Target, immunity protein 53 of a polymorphic toxin system: MLTNKPLRGYWCECWTEDLSDGMQWPALRASFDAYSAPQADRWVAVTLRTISPALDPDASDQAWAWLYQGRITTRQALMRAEPCAVTVAQDQTRITWTIRPVLFLPLAHRQGPELPPCTQEFKPGTPHASD

Starting nanobody (VHH): QVQLQESGGGLVQAGGSLRLSCAASGSTSSINIMGWYRQAPGKEREFVAGITSYGAPFYADSVKGRFTISRDNDTVYLQMNSLKPEDTAVYYCAARVQDVDNPSDVKDYWGQGTQVTVSS

The site spanned target strands carrying W11, E13, W15, E17, T96, T98 and R100, together with the loop from G22 to P26. In the starting design, the binder's CDR2 lay against the strands, while its framework residues Y37, R45 and F47 met the loop. Numbering runs sequentially along each chain and follows no antibody scheme. All structures and outcomes here came from computation, and none was measured.

## Round 1: Y54F, F58D

Both mutations fell in CDR2. Binder Y54 had rested against target W11, E13, R100 and V102, with a backbone hydrogen bond to R100, and F58 had touched target W15, E17, P26 and T96. For this variant, predicted affinity declined sharply.

The binder could not be placed reliably. Aspartate at 58 probably removed a nonpolar surface and brought negative charge near target E17, though the loss of the Y54 hydroxyl may also have mattered.

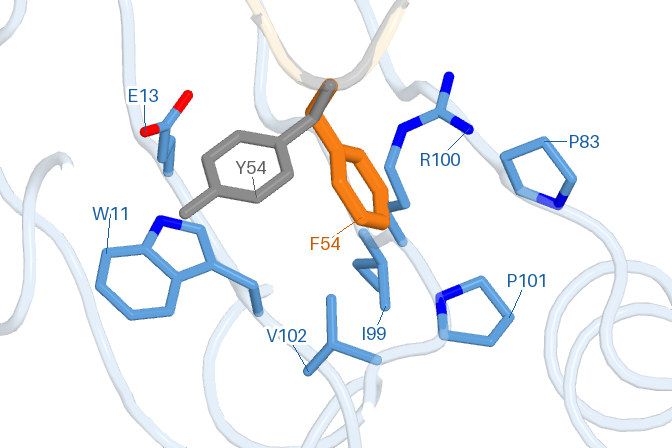
Y54F laid onto the earlier pose near target W11, E13, R100 and V102, with the old side chain gray, the new one orange and target residues blue. In every panel, a dashed line is a polar contact in that particular model; a bond that most other predictions lack is treated as absent in the text.

## Round 2: F58E, Y59V

Binder F58, which lay against target W15 and P26, was mutated along with Y59, which only grazed target E17 and R94. Scoring the pair suggested much poorer binding than the starting design.

No dependable pose emerged. A second acid at 58 fitted the idea that this patch disfavored negative charge, but Y59V could have shared the blame.

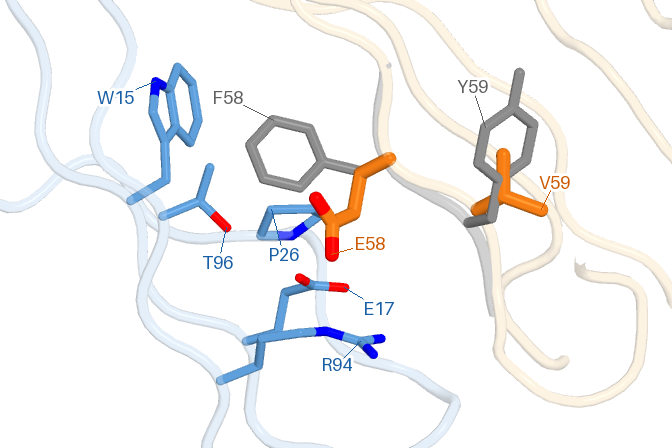
F58E and Y59V laid onto the earlier pose near target W15, E17, P26 and R94.

## Round 3: I33Q, Q98W

In CDR1, I33 had sat against target W15, W25 and P26, while Q98 in CDR3 brushed target L28. Against the current lead, still the starting design, the variant lost heavily on predicted affinity.

Its contacts could not be assigned. A polar amide plausibly suited two tryptophans and a proline less well than isoleucine did, although the added bulk at 98 was another possible cause.

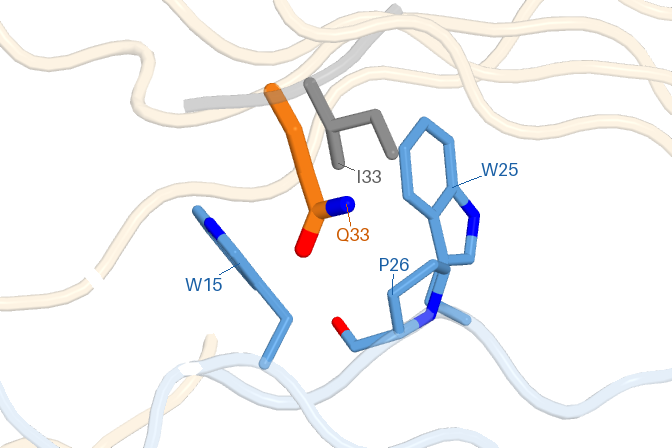
I33Q beside target W15, W25 and P26.

## Round 4: Y54L, F58G, R96L, V100E

This round replaced the binder's Y54 and F58, both lying on the target strands. It also changed two CDR3 residues: R96, which leaned on target W25, and V100, which had no lasting contact. The mutant was expected to bind far less avidly than the current lead.

The model gave no trustworthy placement. Losing two aromatic rings probably stripped away much of the contact surface, but no single mutation could be held responsible.

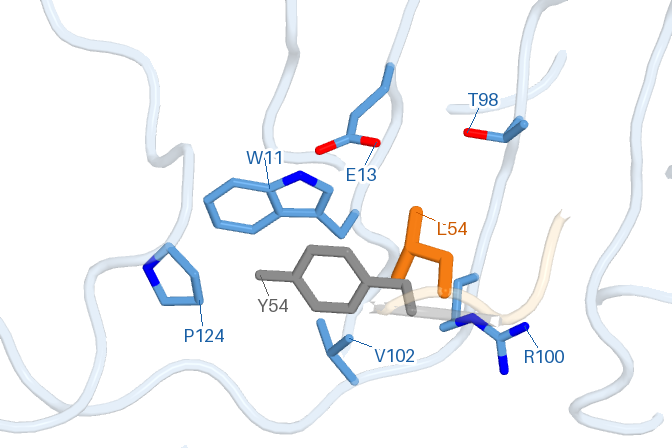
Y54L laid onto the earlier pose near target W11, E13 and R100.

## Round 5: A94L

The small A94, at the base of CDR3, had touched target W25. For the A94L variant, computed affinity fell steeply.

This mutation alone left the binder without a reliable pose. The likely reason was crowding, since space that held a methyl group beside target W25 may have been too tight for leucine.

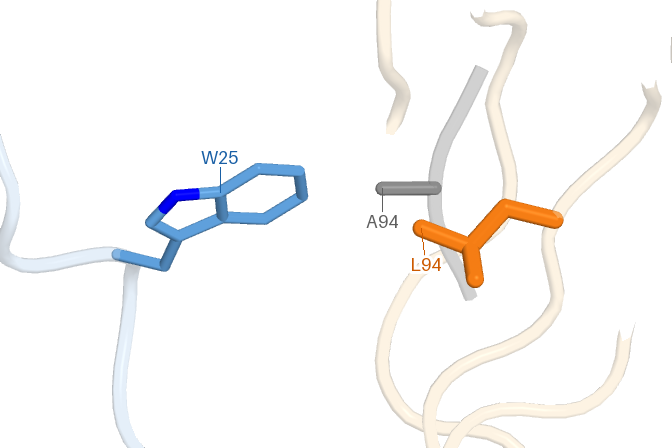
A94L beside target W25.

## Round 6: I33F, P103L

Binder I33 had contacted target W15, W25 and P26, whereas P103 in CDR3 had no regular partner. Scoring the two mutations suggested better binding, and the variant became the current lead.

F33 kept the same partners, and L103 reached target L28 and R29. An aromatic ring may have fitted the tryptophans better, and leucine may have extended the nonpolar interface. Their contributions were not separated.

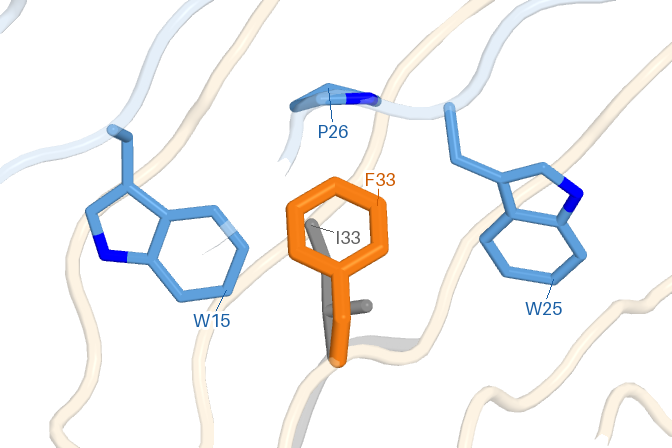
I33F beside target W15, W25 and P26.

## Round 7: V100L, D101V

In the current lead's CDR3, V100 skimmed target R110 and D101 made no persistent contact. Against that lead, the variant roughly tied on predicted affinity and was not kept.

L100 only grazed target L28 and R110, and V101 found no partner. Elsewhere, binder Y54 gained contact with target E13, while L103 lost target L28. The extra hydrophobic surface apparently found little to bury itself against.

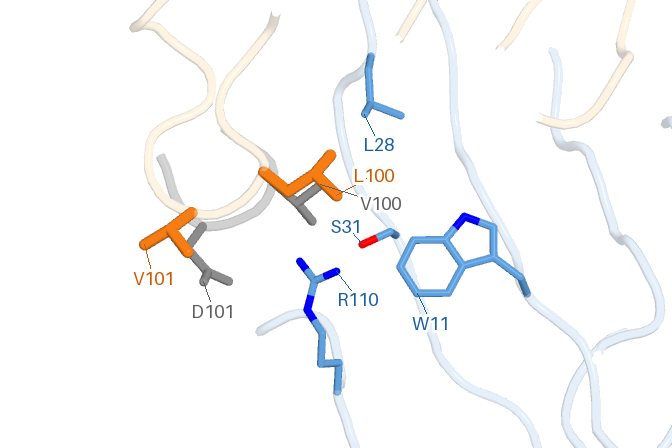
V100L and D101V with target W11, L28, S31 and R110.

## Round 8: G55Q

G55 in CDR2 had made only glancing contact with target R100. The G55Q mutant was expected to bind about as well as the current lead, so glycine stayed.

Q55 lay against target R100 and formed a backbone hydrogen bond to it. The cost of ordering a flexible side chain, or of giving up glycine's backbone freedom, may have offset these contacts.

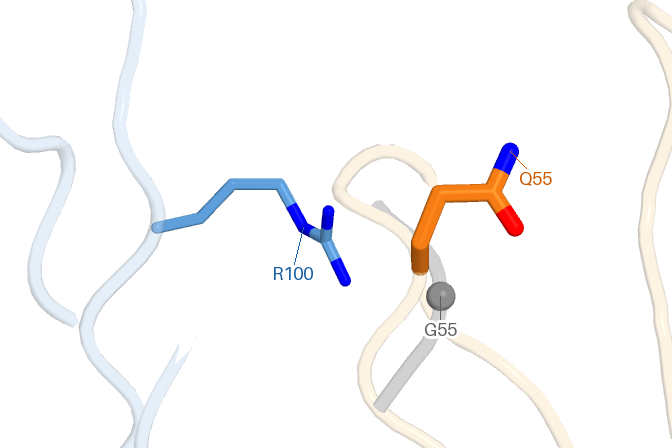
G55Q beside target R100.

## Round 9: A56G, F58M, Q98W, D108P

Binder A56 had touched target T98, and F58 had covered target W15, E17, P26 and T96. In CDR3, Q98 had hydrogen-bonded to the backbone of target L28, and D108 had both touched and hydrogen-bonded to target W25. For this variant, predicted affinity dropped far below that of the current lead.

No credible pose was found. All four mutations altered contacting residues, and proline may also have distorted CDR3, so the cause remained unresolved.

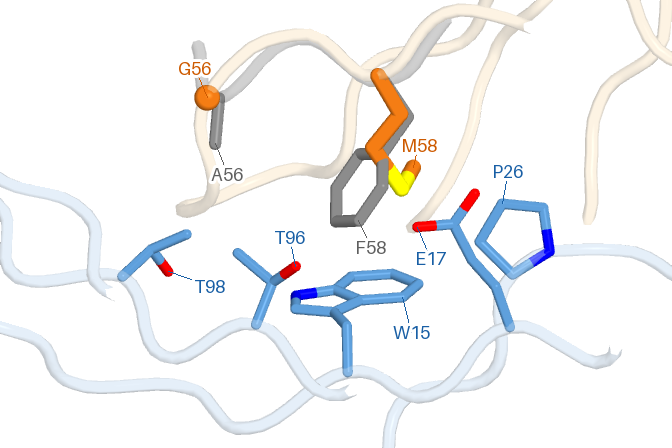
F58M and A56G laid onto the earlier pose near target W15, E17, P26, T96 and T98.

## Round 10: S53E, A56L, P57L, S104D

Of these binder residues, only A56 had a steady partner, target T98. S53 and P57 in CDR2 and S104 in CDR3 had none. Scoring the set suggested better binding, and all four were carried into the new lead.

L56 spanned target W15, T96 and T98, while the other three still made no steady contact. Binder L103 gained target A30, but Y37 lost its side-chain contact with target M23 and F58 lost target T96. Leucine filling space over the strands was the most visible explanation, though it was never tested alone.

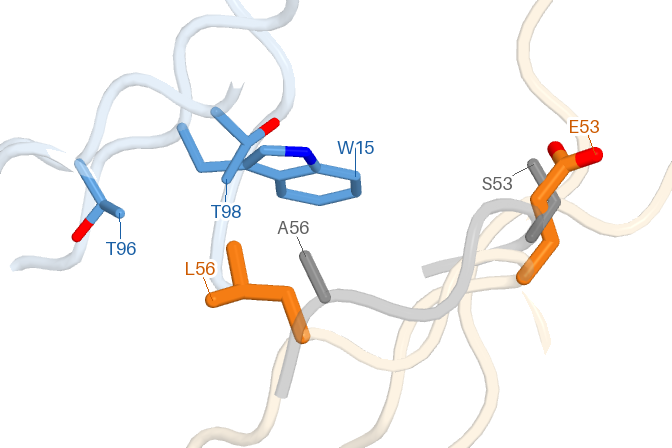
A56L and S53E with target W15, T96 and T98.

## Round 11: R96F

R96 in CDR3 had rested on target W25. Against the current lead, the R96F variant lost by a wide margin on modelled affinity.

Its placement was too uncertain to show contacts. Arginine can lay its flat, positively charged end over a tryptophan ring, and a rigid, neutral phenylalanine may have matched neither its reach nor its charge.

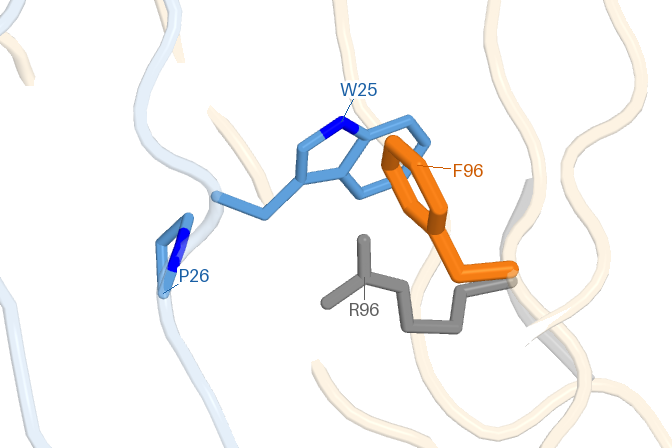
R96F laid onto the earlier pose near target W25 and P26.

## Round 12: Y54N, R96H

Binder Y54 had met target W11, E13 and R100, and R96 had met target W25. The double mutant was predicted to bind much less avidly than the current lead.

The complex could not be modelled with confidence. Histidine is shorter than arginine and mostly neutral, so it may have shared phenylalanine's shortcomings at 96. Asparagine at 54 also gave up an aromatic surface.

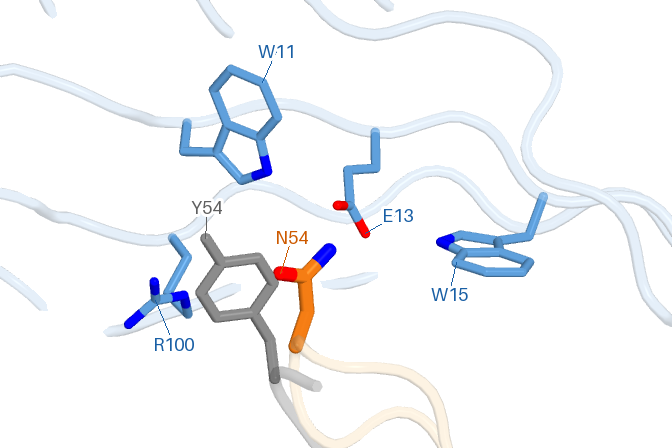
Y54N laid onto the earlier pose near target W11, E13, W15 and R100.

## Round 13: Y54L

Here Y54, the CDR2 residue against target W11, E13 and R100, was mutated alone. For the Y54L variant, predicted affinity declined, and the lead was unchanged.

L54 kept those partners. Binder Y37 regained target M23, while E46 lost target G22 and L103 lost target A30. Leucine probably matched the site less closely than tyrosine's broad ring and polar tip.

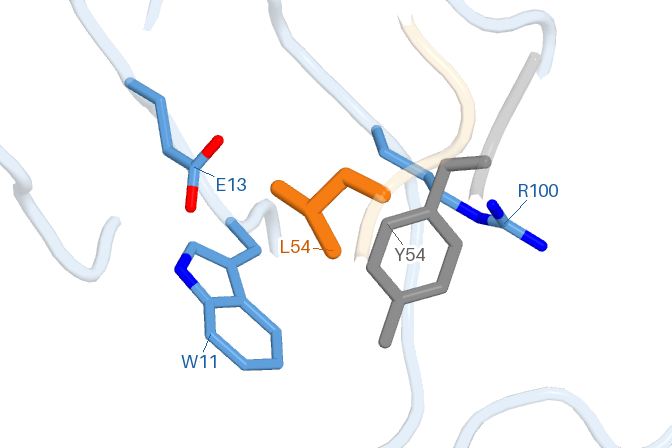
Y54L beside target W11, E13 and R100.

## Round 14: F33W, Y54F, A95L, D108T

Binder F33 had contacted target W15, W25 and P26, and Y54 had contacted target W11, E13 and R100. In CDR3, D108 lay against target W25, which A95 only brushed. Scoring these mutations suggested far poorer binding than the current lead.

The binder shifted on the target. W33 and T108 kept their partners, F54 retained only target R100, and L95 had no stable contact. Binder Y37 gained contact with target M23 and a hydrogen bond to its backbone. Extra bulk at 33 or 95 may have displaced the binder, and the missing hydroxyl at 54 may have contributed.

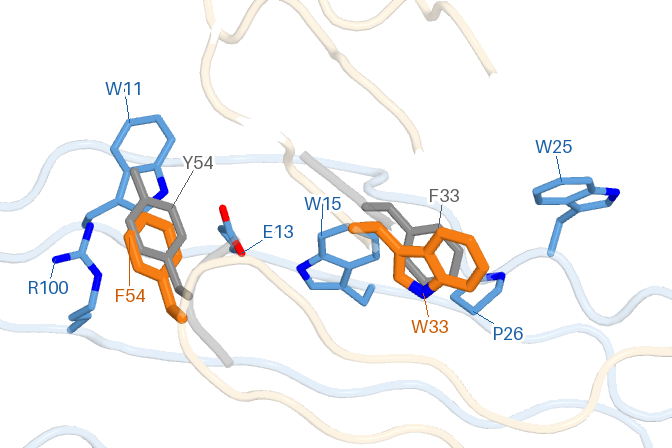
Y54F and F33W with target W11, E13, W15, W25, P26 and R100.

## Round 15: L103Y

L103 in CDR3 had lain against target L28 and A30. Against the current lead, L103Y was about level on predicted affinity, so leucine was retained.

Y103 touched target L28, R29 and A30 and hydrogen-bonded to the backbone of target S31. Binder Y37 also picked up target M23. This patch seemed to accept either large side chain, and the new hydrogen bond may simply have replaced one to water.

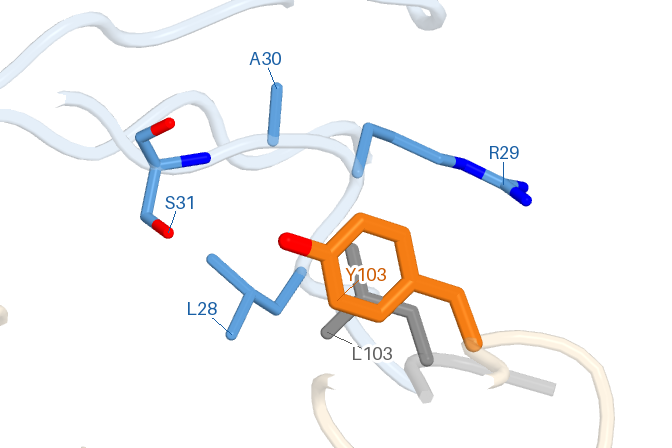
L103Y beside target L28, R29, A30 and S31.

## Round 16: D101S

D101 in CDR3 had no consistent contact with the target. The D101S mutant was expected to bind more avidly than the current lead, and it replaced that design.

S101 had no steady partner either, although binder Y37 gained contact with target M23 and a hydrogen bond to the backbone of target Q24. Contacts at 101 did not explain the gain, which may have come indirectly through the loop's charge or shape.

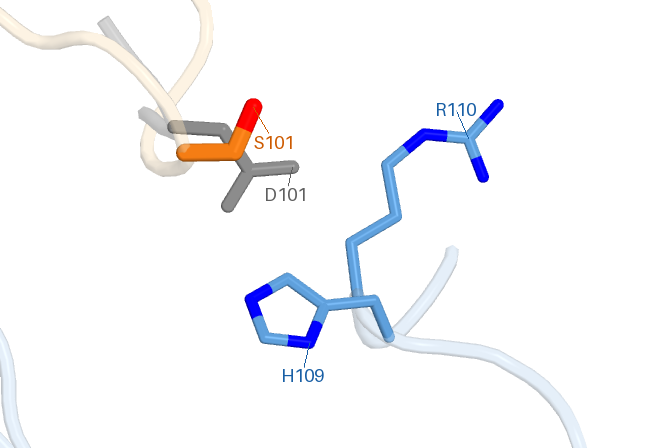
D101S with target H109 and R110.

## The final design

Best design overall: QVQLQESGGGLVQAGGSLRLSCAASGSTSSINFMGWYRQAPGKEREFVAGITEYGLLFYADSVKGRFTISRDNDTVYLQMNSLKPEDTAVYYCAARVQDVSNLDDVKDYWGQGTQVTVSS

It carried I33F, S53E, A56L, P57L, D101S, P103L and S104D. It was predicted to bind far better than the starting nanobody, with moderate confidence in the modelled interface.

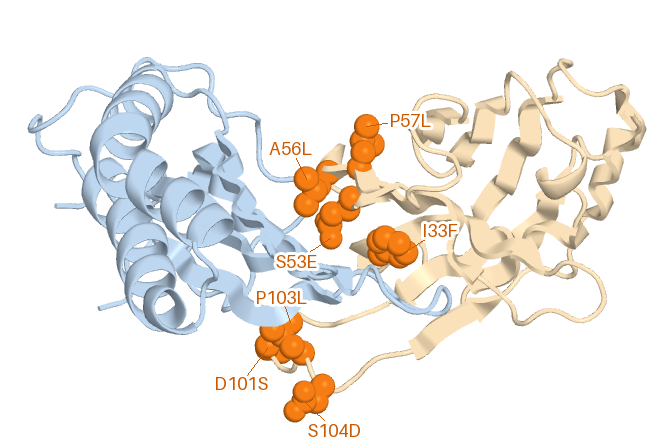
The whole final complex, with the target pale blue, the binder pale orange and side chains that differ from the start as orange spheres.

## What this target wanted from a binder

The predictions favored nonpolar cover for target W15, W25 and P26 and the nearby threonines, supplied by binder F33, L56 and F58. Around target W25 they favored a small alanine at binder position 94 and arginine at 96. Tyrosine at 54 best suited target W11, E13 and R100, while either leucine or tyrosine at 103 served along target L28 to A30. Serine was preferred to aspartate at 101. The binder's framework residues Y37, R45, F47 and W110 met the target loop but were never varied.

The clearest mutations to avoid were A94L, R96F and, less severely, Y54L, each of which lowered predicted affinity alone. Replacing binder F58 or D108, or putting glutamine or tryptophan at 33, also looked unfavorable, although that evidence came only from combined mutations.